The starting design was a 78-residue helical minibinder modelled against dTDP-4-dehydrorhamnose reductase from Actinomycetes.

Target sequence: MTLLVVGASGFLGAEVCRQAVAAGRRVVGTYHSNPNAAPGVEARRLDVTDRAAVRALLTGVRPDAVVATPYRYDDWRVTADGAAHVAYAAAQVGARLVHLSSDALHAGRPTPYRDDDVPTPIHAYGAAKAAAETAVRAIDPAAALVRTSLILGEGSKQIQLCRDALAGRAVLFTDELRCPVDVSDLAAAVLELVSGDHAGLLNVAGPEAVSRAELGLLVARRFGLDTAALKTTTTTAAGPPRPTDVRLDSSRAAGLLRTRLRGVTELLG

Starting binder sequence: MSLSREELVKNFTDNQKEGAELLFELFDLIEDGELSSGEEMEKSLDEYWDKIEKILKGDELDELINKIYIPLFMLPQF

Predicted complex (target, then binder):
């Protein structure tokens, strides 16, 4: 069975590829700029903004399933238009699609978000993710759309942001709540969804909510780092609005999947 | 909402523009998967911050951090 991973060079995409290869799948992984492929992955260059190139790749590979992972999220043509091109091409070849979305499409509120809650984006990246979900659902109602949170693991940007803050180079917010998830748990959940038939939205994130500041303290304890230089503030003090409390309720995923989604205290303890 | 990279830096000094380009380059390395281990990530961040801190200090550095680093690396995020 052939799996195509779009964004295979990214943090999540690389782990999905690694697990899929270890499970004996033929894995084709796409990259935009960096051709470094994980062992056992057939690397293919792909610019997802080029609709014809996406179609040609999907037609040539004819995968049984596609995992569309995030990369280059500062470019909405990749995030929104690219996602639609991938979904359309996957549907043309009859491939199972698992599409990675984000909690970033929510404005923030004092209660957790359920799987079917309507997007309320307040910045461009969240708007692009919301647009991508609309397009993917319209093109392929059978696709699984995974909303996740901060992704943790060795080499993760989220861990390095905490290290930079502990070095005094940034400020951590006390009111930005998120549900961090381990990259290996998320990849395993995604591969379960590849093999299953879940259709539509699903929150797949860690079961514990923490603020960005609390995450920084957990990282400091885990790696033995000094907290003396750490500065904290609130997003309300920082100026332009951004999502504050964005907690995902992943209880449906916990009941549906065999994969255990570990909380941050277990991951960093 | 989010601005383009050009809009974000249009009122920056020449040194701030150079610092922003270093942060954009670092962000692109991370997003393209070129820094796949914790050790590679840590080393690259140290090298890029050393370069930035050689050309920027004080208010100009603080502005770069608040307008480029934080939005690019912390918001929007998933």
């Amino acid at each position: 069975m052939t799996l195509l991973v779009v964004g295979a060079s990214g943090f999540l995409g690389a782990e999905v590829c690694r697990q899929a290869v270890a499970a004996g799948r033929r894995v084709v992984g796409t990259y935009h700029s960096n051709p470094n492929a994980a062992p056992g992955v057939e690397a293919r260059r792909l610019d997802v903004t080029d609709r014809a190139a996406v179609r040609a790749l999907l037609t040539g590979v004819r995968p049984d399933a596609v995992v569309a992972t995030p990369y280059r999220y500062d470019d909405w043509r990749v995030t929104a238009d690219g996602a639609a091109h991938v979904a359309y091409a996957a549907a043309q070849v009859g491939a199972r699609l698992v599409h990675l979305s984000s909690d970033a499409l929510h404005a923030g509120r004092p209660t957790p978000y359920r799987d079917d809650d309507v997007p309320t984006p307040i910045h461009a990246y969240g708007a692009a993710k919301a647009a991508a979900e609309t397009a993917v659902r319209a093109i392929d109602p059978a696709a699984a759309l995974v909303r996740t949170s901060l992704i943790l693991g060795e080499g993760s940007k989220q861990i390095q942001l905490c290290r930079d803050a502990l070095a005094g180079r940034a400020v951590l917010f006390t009111d930005e709540l998120r549900c961090p998830v381990d990259v290996s748990d998320l990849a395993a959940a995604v591969l379960e969804l590849v093999s299953g038939d879940h259709a539509g939205l699903l929150n797949v994130a860690g079961p514990e909510a923490v603020s960005r500041a609390e995450l920084g303290l957990l990282v400091a304890r885990r790696f033995g780092l000094d907290t003396a230089a750490l500065k904290t503030t609130t997003t309300t003090a920082a100026g332009p609005p951004r999502p504050t409390d964005v907690r995902l309720d992943s209880s449906r995923a916990a009941g549906l999947l065999r994969t255990r989604l570990r909380g941050v205290t277990e991951l960093l303890g | 909402m989010s601005l383009s990279r050009e809009e974000l830096v249009k009122n920056f000094t020449d040194n701030q523009k150079e610092g922003a380009e270093l942060l954009f380059e670092l962000f692109d390395l991370i997003e393209d998967g070129e820094l796949s281990s914790g050790e590679e990530m840590e080393k690259s961040l140290d090298e890029y911050w050393d370069k930035i801190e050689k050309i920027l200090k004080g208010d100009e550095l603080d502005e770069l951090i608040n307008k480029i680093y934080i939005p690019l690396f912390m918001l929007p995020q998933f």

Binder helix 2 lay against the target loop carrying R72, Y73 and D74, while helix 3 ran past target Q160, R163 and R169. Helix 4 met target K157, L161 and D164, and the binder's C-terminal tail reached target S102 and I151. All structures, and every verdict on whether an edit helped or harmed binding, came from computation rather than measurement.

## Mutant 1: positions 34 and 70

With E to G at position 34 and I to K at position 70, predicted affinity fell far below that of the start. Binder E34, in a loop, had rested on target N34, and I70 in helix 4 had grazed target F173. The mutant could not be placed reliably, and the loss could not be assigned to either edit.

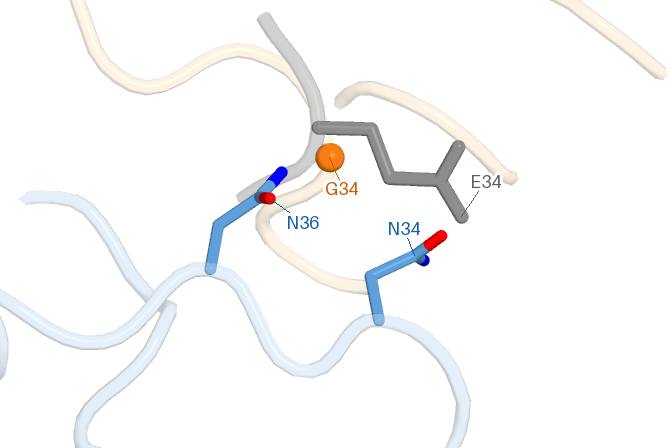
E to G at position 34 near target N34 and N36, with the old side chain gray, the new one orange and target residues blue. Only one of the repeated predictions is pictured each time, with dashes for its possible hydrogen bonds; a bond that most other predictions lack is treated as absent in the text.

## Mutant 2: position 69

Y to I at position 69 made the starting design much less likely to bind, by the model. This helix 4 tyrosine had hydrogen-bonded to target D164 and lain against both D164 and A170. Isoleucine lacks the ring and hydroxyl, which probably explains why no dependable complex emerged.

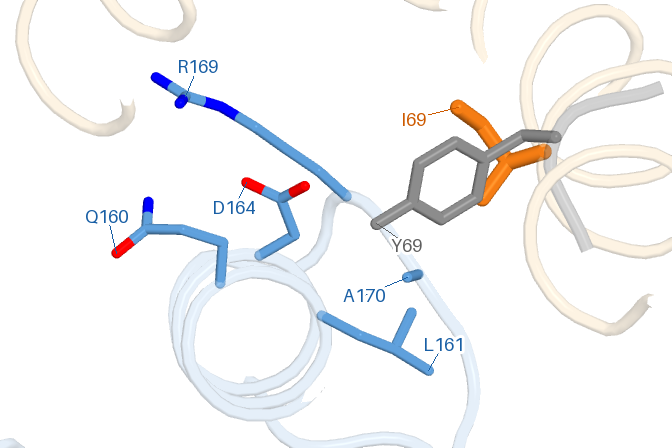
Y to I at position 69, with target Q160, L161, D164, R169 and A170.

## Mutant 3: position 34

The mutant carrying only E to R at position 34 was expected to be a weaker binder than the start. Its placement was uncertain, and the old loop contact with target N34 did not explain the cost of reversing the charge.

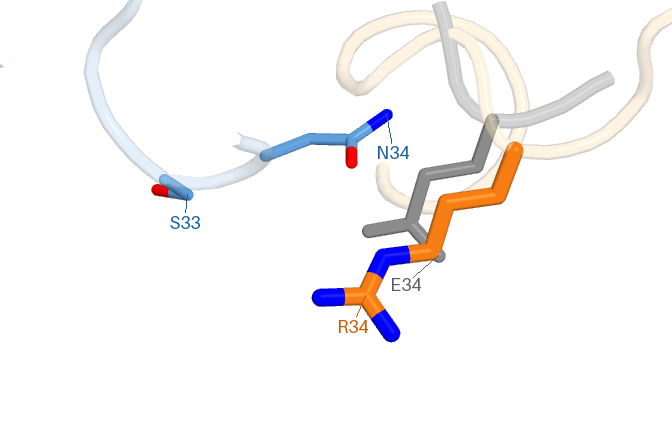
E to R at position 34, beside target S33 and N34.

## Mutant 4: positions 1 and 77

M to L at position 1 and Q to Y at position 77 together lowered predicted affinity relative to the start. Binder M1 had brushed target A124, and Q77 in the tail had lightly touched target Y73, L150, K157 and Q158. Such faint contacts, with no reliable mutant complex, left the cause unclear.

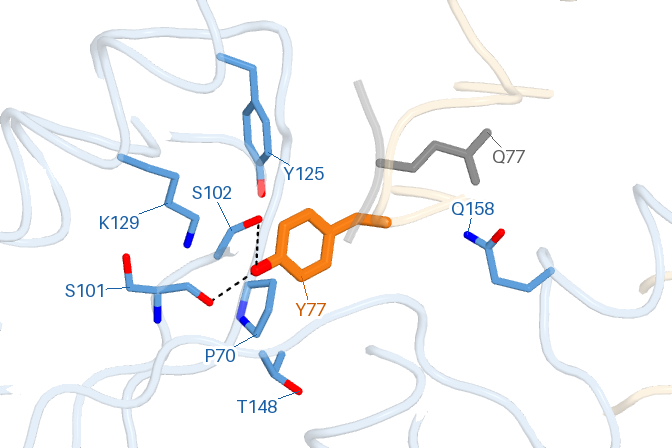
Q to Y at position 77, among target S101, S102, Y125, K129 and Q158.

## Mutant 5: positions 46 and 49

After D to E at position 46 and W to H at position 49, the modelled interface deteriorated sharply from the start. Both helix 3 residues had faced target R169, D46 marginally and W49 closely. Tryptophan offers arginine a broader aromatic face than histidine does, a plausible cause, although the edits were not separated and the mutant's placement was uncertain.

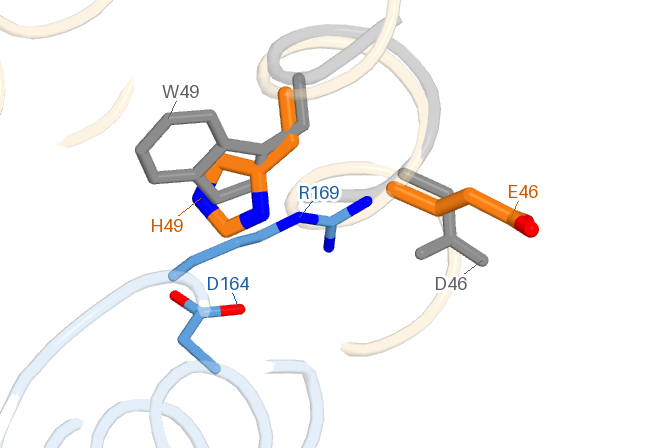
W to H at position 49 and D to E at position 46, laid onto the earlier design's pose near target D164 and R169.

## Mutant 6: positions 69 and 75

Pairing Y to K at position 69 with L to N at position 75 was expected to give a far weaker binder than the start. The edits removed the tyrosine bonded to target D164 and the tail leucine lying against target R242, and no convincing arrangement resulted. This fitted a need for tyrosine at 69, although the second edit may have contributed.

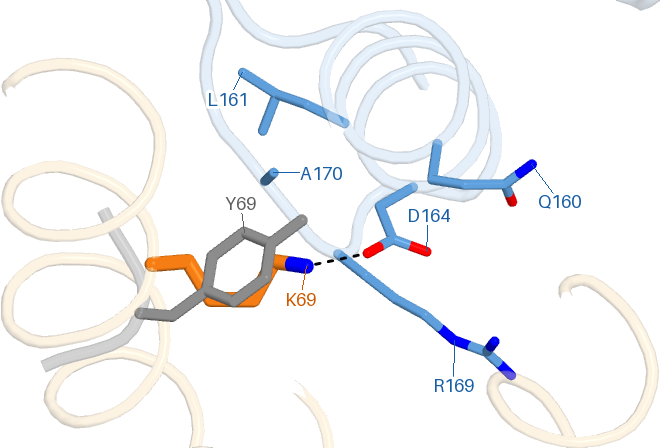
Y to K at position 69, with target Q160, L161, D164, R169 and A170.

## Mutant 7: position 72

L to R at position 72 caused a large fall in predicted affinity, so the start remained the running best. This helix 4 leucine had only skimmed target Y73 and K157. A positive charge near that lysine may have been unfavorable, but the mutant yielded no trustworthy contacts to support this.

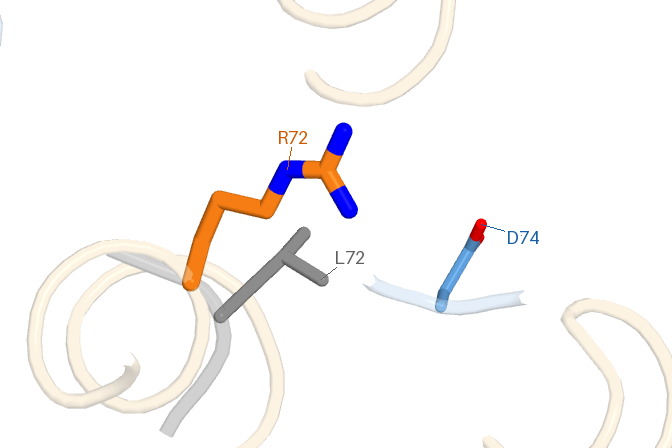
L to R at position 72, near target D74.

## Mutant 8: positions 75, 77 and 78

With L to T at position 75, Q to E at position 77 and F to V at position 78, the modelled interface improved greatly, and this mutant became the running best.

Where binder L75 had leaned on target R242, T75 lay against target Y73, made backbone hydrogen bonds to target K157 and Q158, and formed a further hydrogen bond to that lysine. Binder E77 replaced glancing contacts with packing against target F11, I151 and Q158, and hydrogen-bonded to Q158 and the I151 backbone. Binder V78 kept the contact with target I151, exchanged target S102 for L12 and gained a backbone hydrogen bond to target Y125. Smaller side chains at 75 and 78 may have let the tail settle within reach of these polar partners, but no edit was tested alone.

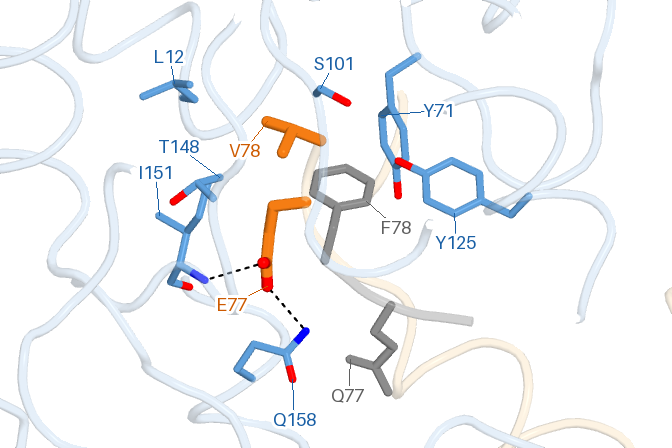
F to V at position 78 and Q to E at position 77, with the old binder laid onto the new pose among target L12, Y125, I151 and Q158.

## Mutant 9: positions 30 and 74

When I to V at position 30 and M to Y at position 74 were added to mutant 8, predicted affinity rose, and both were carried forward. Binder V30 in helix 2 met target K157 as isoleucine had. In the tail, Y74 retained methionine's packing with target F173 and R212, added target L161 and L172, and hydrogen-bonded to the backbone of target V171. A ring tipped with a hydroxyl seemed well suited to this partly nonpolar patch, though its share of the gain was not isolated.

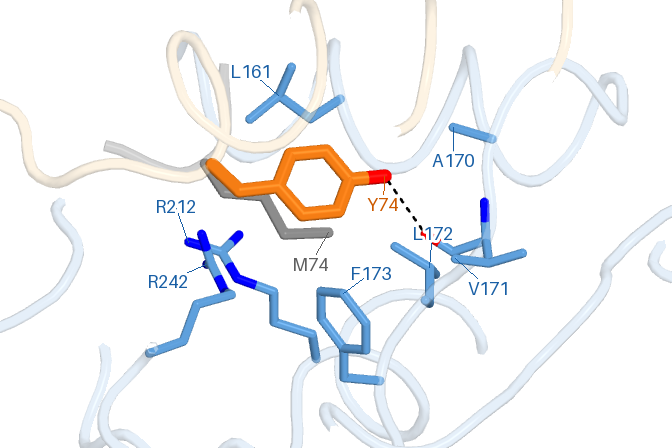
M to Y at position 74, among target L161, V171, L172, F173, R212 and R242.

## Mutant 10: positions 42, 53 and 75

E to D at position 42, E to L at position 53 and T to V at position 75 left the design far less likely to bind than mutant 9, by the model. In helix 3, the shorter D42 lost contact with target Q160, and L53 gave up the salt bridge to target R169. Binder V75 still met target Y73 but, lacking a hydroxyl, lost its hydrogen bonding to target K157. Any of these losses could have mattered.

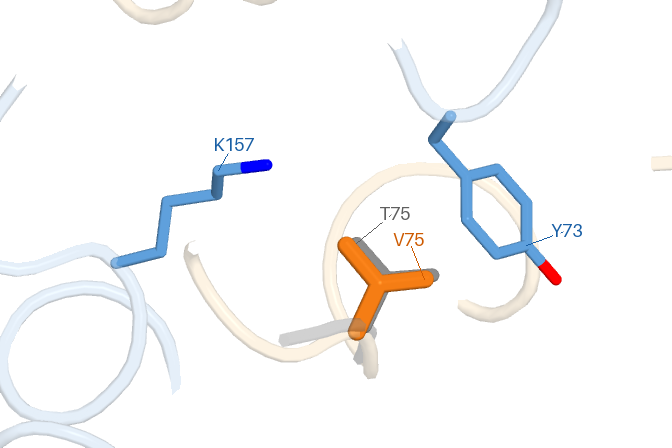
T to V at position 75, beside target Y73 and K157.

## Mutant 11: position 42

E to K at position 42 was expected to make a weaker binder than the running best. Lysine lay against target Q160 just as glutamate had, so packing did not account for the change. The positive charge may have been poorly tolerated near target R163.

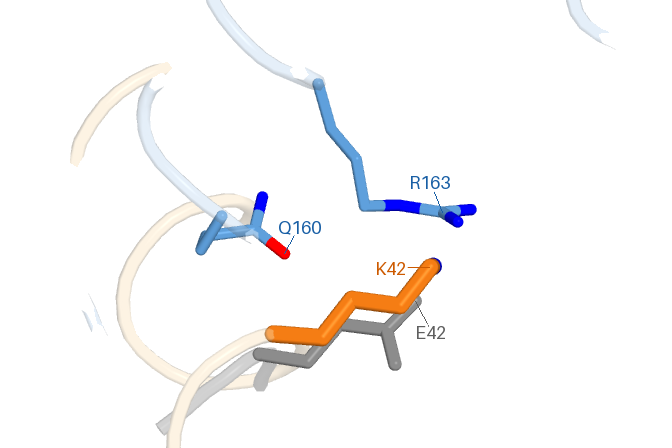
E to K at position 42, with target Q160 and R163.

## Mutant 12: positions 34, 38 and 73

Following E to F at position 34, G to Q at position 38 and F to E at position 73, predicted affinity fell steeply from the running best. Binder E34 had contacted target N34, G38 had sat just beside target G155, and F73 in helix 4 had covered target L161. Putting a charge against that leucine was plausibly costly, but the mutant had no reliable placement and the edits were confounded.

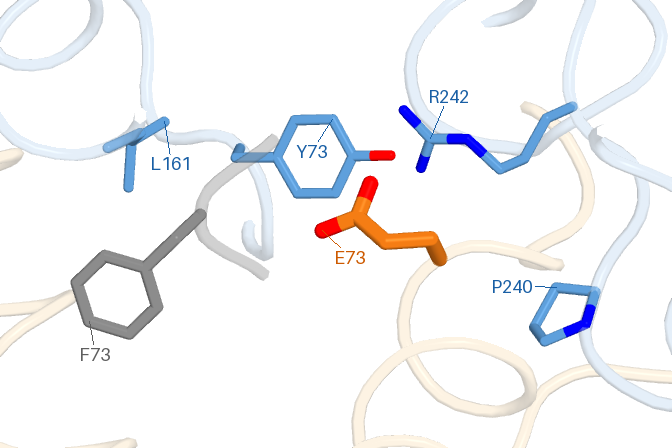
F to E at position 73, laid onto the earlier design's pose near target Y73, L161, P240 and R242.

## Mutant 13: positions 27, 50 and 65

This mutant combined F to L at position 27, D to E at position 50 and I to R at position 65, and its modelled interface deteriorated markedly against the running best. In helix 2, L27 lost phenylalanine's packing with target Y73 and D74, while E50 lost a faint contact with target R169. Binder R65 in helix 4 now lay along that arginine and hydrogen-bonded to its backbone, but the salt bridge from binder E53 disappeared. The missing ring and salt bridge may have outweighed the new bond.

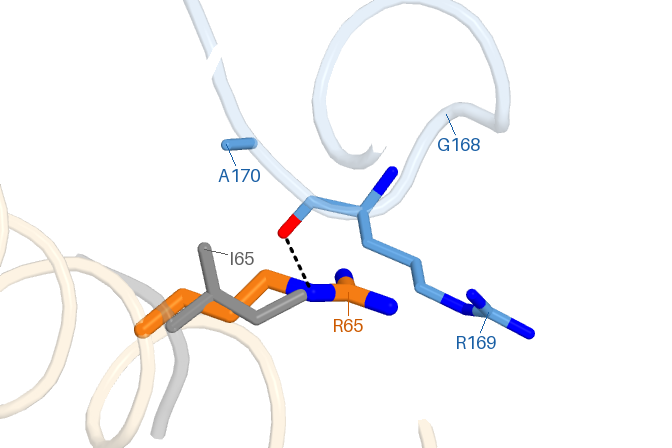
I to R at position 65, beside target G168, R169 and A170.

## Mutant 14: position 42

With E to H at position 42, the design was much less likely to bind than the running best, by the model. Histidine hydrogen-bonded to target Q160 and rested on target R163, but the binder shifted. Its R5 and D28 lost salt bridges to target D74 and R72, respectively, and its F27 left target Y73. Local gains apparently came at the expense of a distant patch.

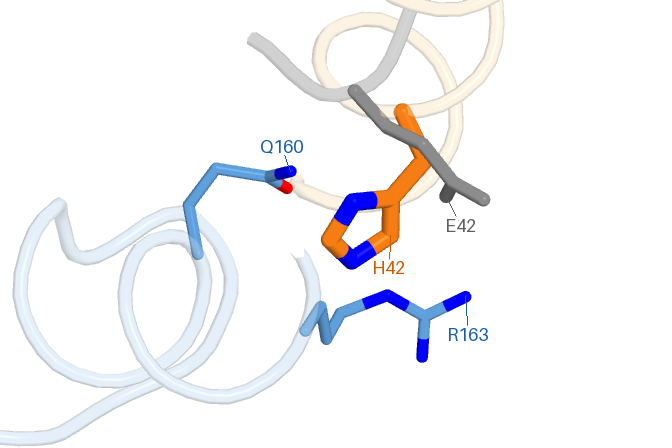
E to H at position 42, with target Q160 and R163.

## Mutant 15: positions 31, 45 and 65

E to K at position 31, L to M at position 45 and I to L at position 65 sent predicted affinity far below the running best. Binder E31 in helix 2 had formed a salt bridge with target R72 and a hydrogen bond to the backbone of target Y73. Binder L45 had met target Q160, and I65 had grazed target R169 and A170. Charge reversal beside the target's R72 was the likeliest cause, though it was not isolated and no credible complex was obtained.

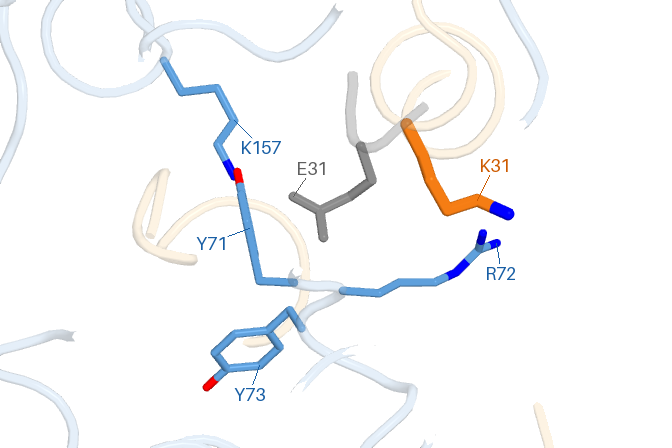
E to K at position 31, with target Y71, R72, Y73 and K157.

## Mutant 16: position 45

L to F at position 45 was expected to give a stronger binder than mutant 9, and the edit was kept. Like leucine, this helix 3 phenylalanine lay against target Q160, perhaps offering the glutamine a broader, flatter surface. Elsewhere, binder E42 moved from target Q160 to R163, binder E31 met target Y71, and binder F73 gained a backbone hydrogen bond to target K157.

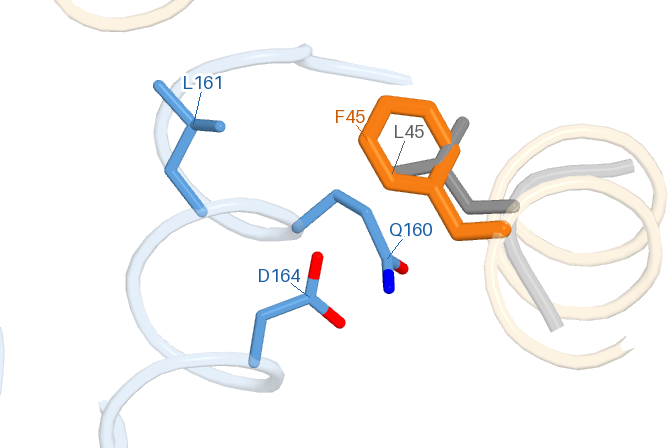
L to F at position 45, with target Q160, L161 and D164.

## What the predictions favored

Mutant 16 was the best design overall, with predicted affinity far above the start. It carried the new residues V30, F45, Y74, T75, E77 and V78.

Final binder sequence: MSLSREELVKNFTDNQKEGAELLFELFDLVEDGELSSGEEMEKSFDEYWDKIEKILKGDELDELINKIYIPLFYTPEV

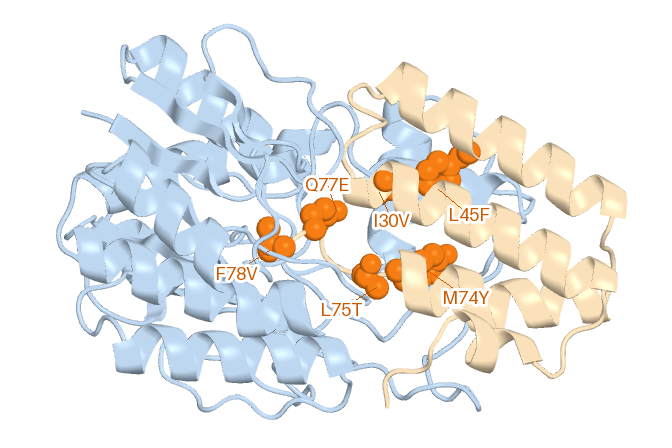
The whole final complex, with the target pale blue, the binder pale orange and side chains that differ from the start as orange spheres.

In the binder's tail, the predictions favored a combination of tyrosine at 74 by target L161 and F173, a small hydroxyl-bearing residue at 75 by target K157, glutamate at 77 by target I151 and Q158, and a compact hydrophobe at 78. Along the helices they favored aromatic side chains. Single edits supported binder F45 against target Q160 and binder Y69 against target D164, whereas support for binder F27, W49 and F73 came only from combined edits.

Acidic residues were favored opposite the target's arginines, most clearly binder E42 near R163 and, more tentatively, binder E31 near R72 and binder E53 near R169. The predictions argued against arginine at binder positions 34 and 72, lysine or histidine at 42, and giving up the tyrosine at 69.